Researcher: The target is a GNAT-family N-acetylglutamate synthase from Gammaproteobacteria, possibly just one domain, and the binder is a nanobody. How does the starting design sit on it?

Target: MTYNREGFSISNDESKVDVLRLKALLAGSYWAHDRDIDTITRSIKHSECFSLCDNDYFVGFARVVTDYSTFAYVADVIVDPDYRGKGLGKWLVDTVVNDARWKGQLMMLATDDAHALYERHGFSTSQKFMGINCR

Starting design: QGQLVESGGGLVQPGGSLRLSCADAGDLFEYYQMAWYRQAPGKERELVARIYFNGTIEYADFVKGRFTISRDNAKSTLYLQMNSLKPEDTAMYYCARKVSTYRGDYYWGQGTRVTVSA

Modeller: Every structure and binding outcome here is computed from a model of the interface, not measured. Residues are numbered sequentially along each chain, without an antibody scheme.

In the binder's CDR1, Tyr31 and Tyr32 rest on target Leu20, with Tyr31 also touching Ile37 and hydrogen-bonding to Asp38. In CDR2, Tyr52, Phe53, Asn54 and Thr56 gather around target Ser15 on a short helix, while Glu58 forms a salt bridge with target Lys16. In CDR3, Ser100 hydrogen-bonds to target Asp18, and Tyr102 lies against target Tyr57 on a strand.

Researcher: What does Y102Q do?

Modeller: It is predicted to be beneficial, and this variant becomes the working design. Gln102 keeps the contact with target Tyr57 and adds a hydrogen bond to target Tyr83. Its flexible amide may reach a polar partner that the rigid ring cannot.

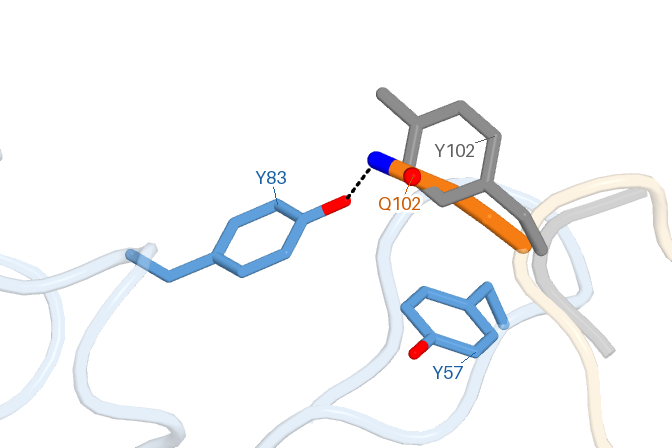
Y102Q, with the old side chain in gray, the new one in orange, and target Tyr57 and Tyr83 in blue. In every panel, a dashed line is a polar contact in that particular model; the text follows the consensus of the predictions, so the two can differ.

Researcher: And Y32W together with Q102F?

Modeller: That pair is expected to hurt badly. In the working design, Tyr32 touches target Leu20 and Gln102 bonds to target Tyr83, but the variant has no reliable placement. Added bulk or the missing amide could be responsible, and the two mutations cannot be separated.

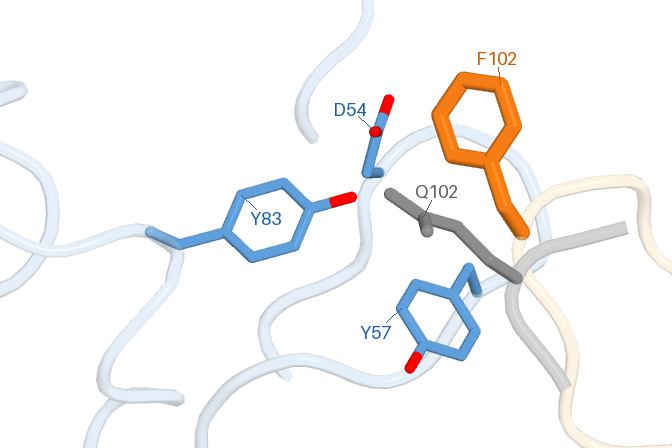
Q102F beside target Asp54, Tyr57 and Tyr83.

Researcher: How does Y52H fare in CDR2?

Modeller: It is predicted to bind much more weakly. Tyr52 lies against target Ser15 and hydrogen-bonds to Lys16. The histidine variant's position is uncertain, so I can only infer that the smaller ring covers this patch poorly.

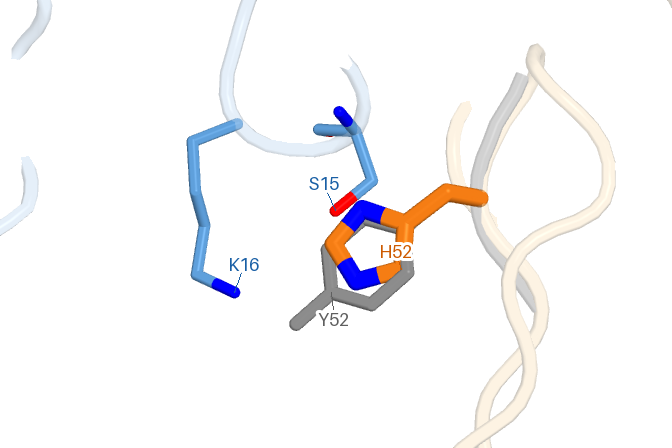
Y52H laid onto the earlier design's pose, near target Ser15 and Lys16.

Researcher: What about Y52E?

Modeller: The prediction is strongly deleterious. Glutamate could in principle pair with target Lys16, yet no dependable binding arrangement emerges. A negative charge apparently cannot replace the ring's packing against target Ser15.

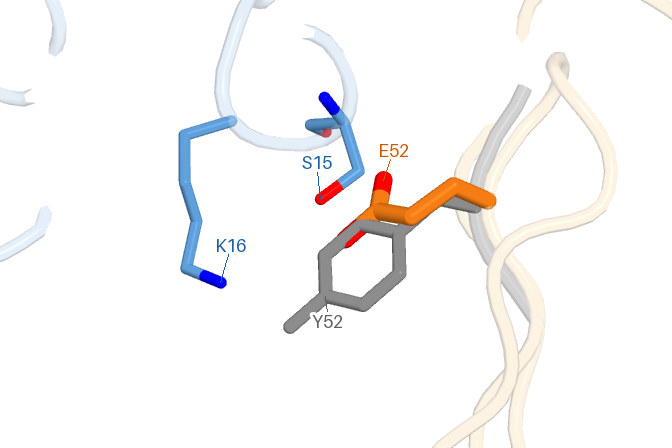
Y52E superimposed on the earlier design's pose, with target Ser15 and Lys16.

Researcher: What happens with F53G?

Modeller: Far weaker binding is predicted. Phe53 nestles among target Glu14, Ser15, Val17 and Val19, and without it the complex is poorly defined. Glycine removes that hydrophobic surface and may also loosen the loop.

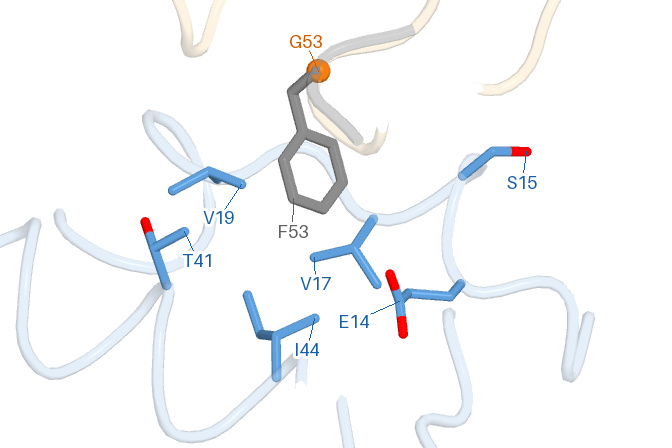
F53G laid onto the earlier design's pose, among target Glu14, Ser15, Val17 and Val19.

Researcher: How about L28I with N54I?

Modeller: Together they are expected to hurt a great deal. Leu28 in CDR1 touches target Leu20, while Asn54 hydrogen-bonds to target Glu14 and rests on Ser15. Neither isoleucine can be placed with confidence. Branching near the backbone or lost polarity might matter, but neither mutation can be singled out.

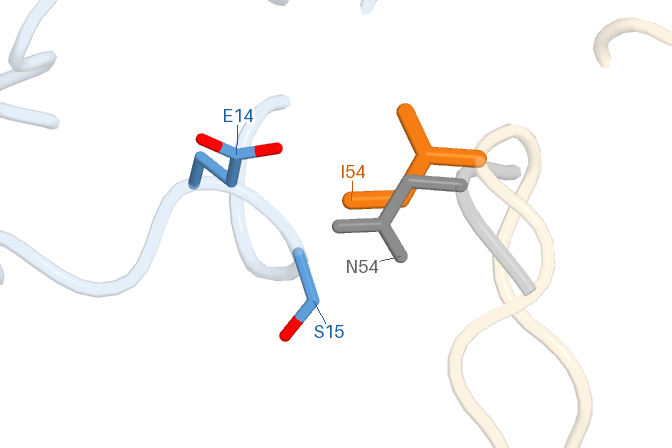
N54I beside target Glu14 and Ser15.

Researcher: And N54H alone?

Modeller: It is predicted to be strongly deleterious, and the modelled complex is unreliable. Histidine can form hydrogen bonds, but its ring may be too bulky where Asn54 meets target Glu14 and Ser15.

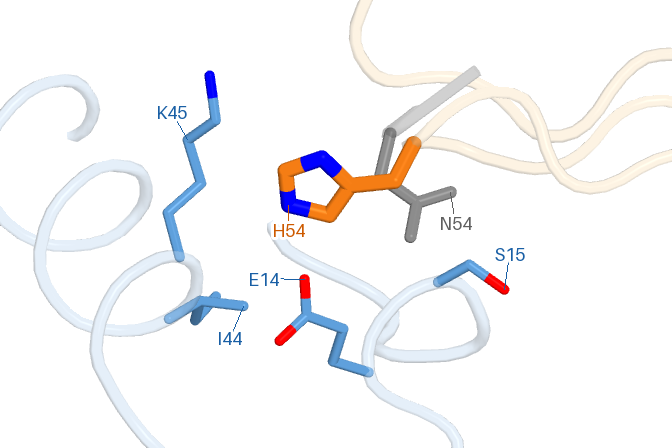
N54H with target Glu14, Ser15, Ile44 and Lys45.

Researcher: What does F53H give?

Modeller: This variant is predicted to bind more weakly, so the working design still carries only Y102Q. The new contacts are uncertain. Histidine retains a ring, which may explain a milder loss than with glycine, but it probably suits target Val17 and Val19 less well than the larger, nonpolar phenylalanine.

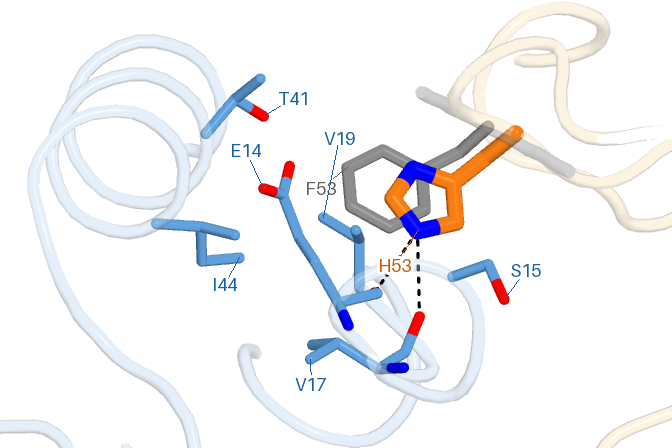
F53H among target Glu14, Ser15, Val17 and Val19.

Researcher: And F53W?

Modeller: It is predicted to bind more tightly and is carried into the working design. Trp53 still rests against target Glu14, Ser15 and Val19, extends to Thr41, Ile44 and Lys45 on another helix, and hydrogen-bonds to the backbone of Glu14 and Val17. The indole offers a broader face and an NH donor, which plausibly explains the gain. Elsewhere, binder Tyr31 picks up target Thr41, and binder Tyr52 loses its hydrogen bond to target Lys16, suggesting that bond is dispensable.

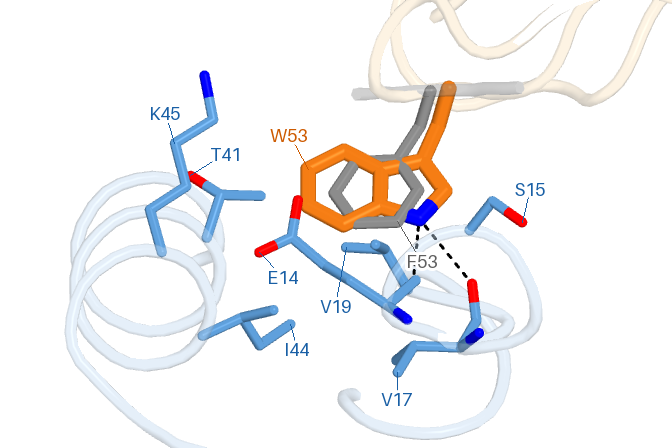
F53W among target Glu14, Ser15, Val17, Val19, Thr41, Ile44 and Lys45.

Researcher: What comes of I57T with Q102P?

Modeller: The pair is expected to help, and both join the working design. Binder position 57 has no consistent target contact before or after. Pro102 stays against target Tyr57 but gives up the bond to Tyr83, while binder Tyr31 gains contact with target Val19. Proline may stiffen CDR3 usefully, though the benefit could come from either mutation.

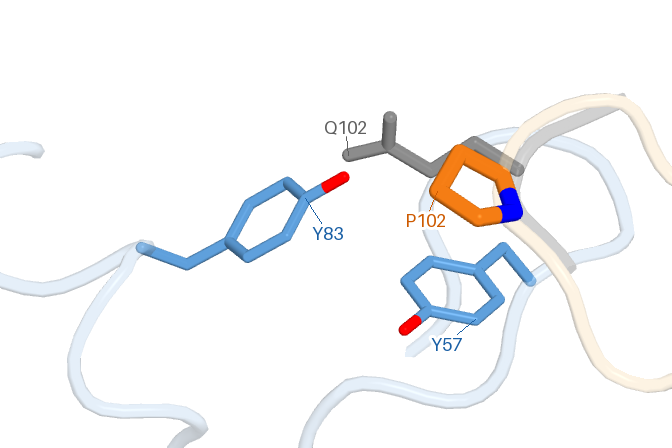
Q102P beside target Tyr57 and Tyr83.

Researcher: How do Y31N and Y52Q behave together?

Modeller: They are predicted to weaken binding greatly. Asn31 retains target Leu20 and Ile37 but loses Val19, and Gln52 retains target Ser15 but loses Lys16. Both amides seem to cover less surface than the rings did, although their shares of the loss are unknown.

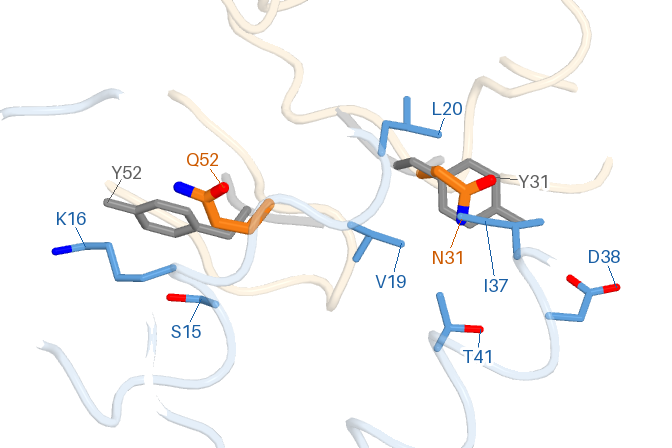
Y31N and Y52Q with target Ser15, Lys16, Val19, Leu20 and Ile37.

Researcher: What about Y32T?

Modeller: It is predicted to be neutral, and the working design keeps Tyr32. Threonine only grazes target Leu20, where tyrosine sat against it. That contact appears to matter little, perhaps because binder Leu28 and Tyr31 also cover this leucine.

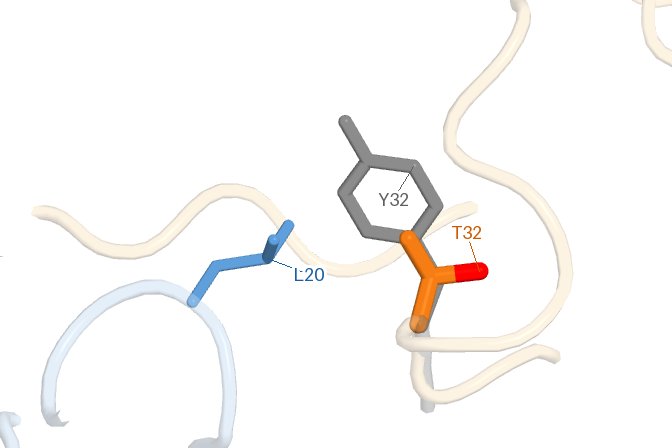
Y32T beside target Leu20.

Researcher: How does W53Y compare?

Modeller: Weaker binding is expected. Tyr53 hydrogen-bonds to target Glu14 and touches Ser15, Val17 and Val19, but lacks tryptophan's backbone bonds and its reach to Thr41, Ile44 and Lys45. Binder Asn54 also loses its bond to target Glu14. A single ring seems too small to span the site.

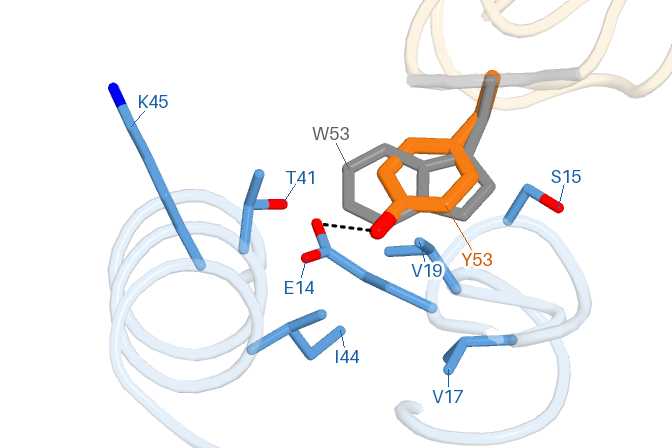
W53Y among target Glu14, Val17, Val19, Thr41, Ile44 and Lys45.

Researcher: And Y32M with N54T?

Modeller: The prediction is neutral, so neither is carried forward. Met32 takes over the contact with target Leu20. Thr54 rests on target Glu14 and Ser15 without asparagine's hydrogen bond, and binder Thr56 loses touch with Ser15. Compact size may count for more at position 54 than that particular bond.

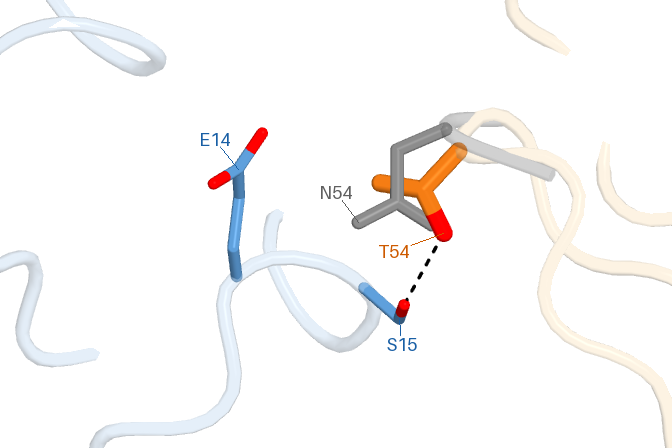
N54T beside target Glu14 and Ser15.

Researcher: What if W53Y comes with S100Y?

Modeller: That combination is predicted to be strongly deleterious. Tyr53 brings the same losses as before, and binder Tyr31 slips off target Val19. Ser100 hydrogen-bonds to target Asp18 and touches Arg21, whereas Tyr100 merely brushes target Tyr57. Since W53Y alone costs less, S100Y probably adds harm by replacing a small polar group with a ring that cannot fit there.

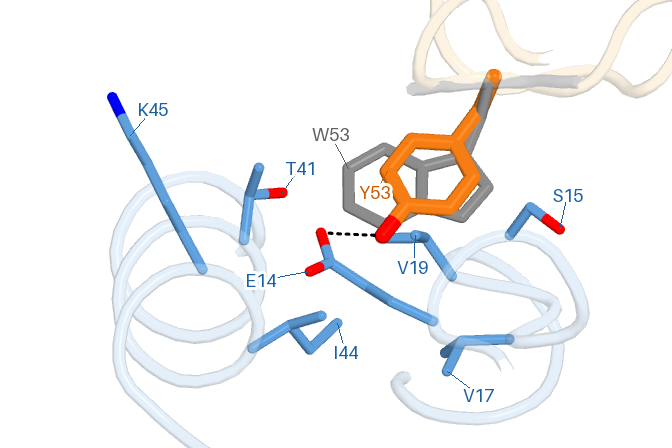
W53Y with target Glu14, Ser15, Val17, Val19 and Ile44.

Researcher: What is the effect of N54E?

Modeller: It is expected to hurt. Glu54 touches target Glu14 and Ser15, but loses the hydrogen bond and brings a negative charge close to target Asp13. Repulsion from this acidic stretch is a likely cause.

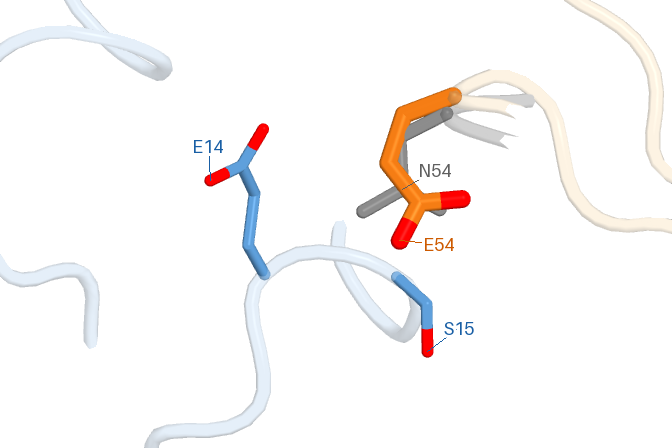
N54E beside target Glu14 and Ser15.

Researcher: And Y32R with E58Q?

Modeller: Predicted binding is about the same, and the working design stands. Arg32 still lies against target Leu20. Gln58 gives up the salt bridge to target Lys16, and binder Tyr31 loses target Val19. The bridge may contribute little, as is common near solvent, unless the two mutations offset each other.

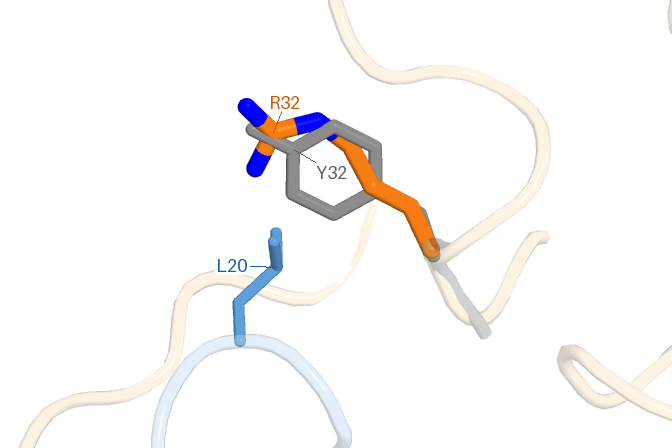
Y32R beside target Leu20.

Researcher: Which design ranks highest overall?

Modeller: The one carrying F53W, I57T and proline in place of the original Tyr102. It is predicted to bind far more tightly than the starting design, with a confidently modelled interface.

Its sequence: QGQLVESGGGLVQPGGSLRLSCADAGDLFEYYQMAWYRQAPGKERELVARIYWNGTTEYADFVKGRFTISRDNAKSTLYLQMNSLKPEDTAMYYCARKVSTPRGDYYWGQGTRVTVSA

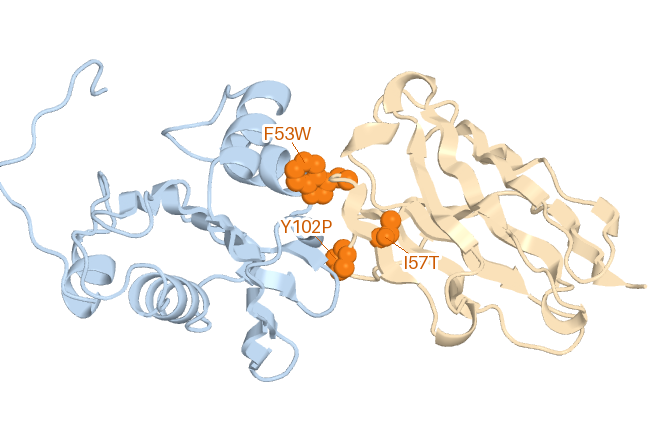
The whole final complex, with the target in pale blue, the binder in pale orange and side chains that differ from the start as orange spheres.

Researcher: So what does this target want from a binder?

Modeller: The predictions favor an interface centered on CDR2. Binder position 53 does best with tryptophan, which spans from target Glu14 to Ile44 and bonds to the backbone. Position 52 favors tyrosine over target Ser15 and Lys16, and position 54 a compact, uncharged polar residue such as asparagine or perhaps threonine.

With less certainty, because the evidence involves paired mutations, they favor binder Tyr31 on the hydrophobic patch of target Val19, Leu20 and Ile37, a small polar Ser100 beside target Asp18, and Pro102 against target Tyr57. Glutamine also outranks tyrosine at 102. Binder position 32 accepts varied side chains, though tryptophan is doubtful, and the Glu58 salt bridge looks optional.

They disfavor smaller side chains at binder positions 52 and 53, bulk or negative charge at 54, and probably a large ring at 100.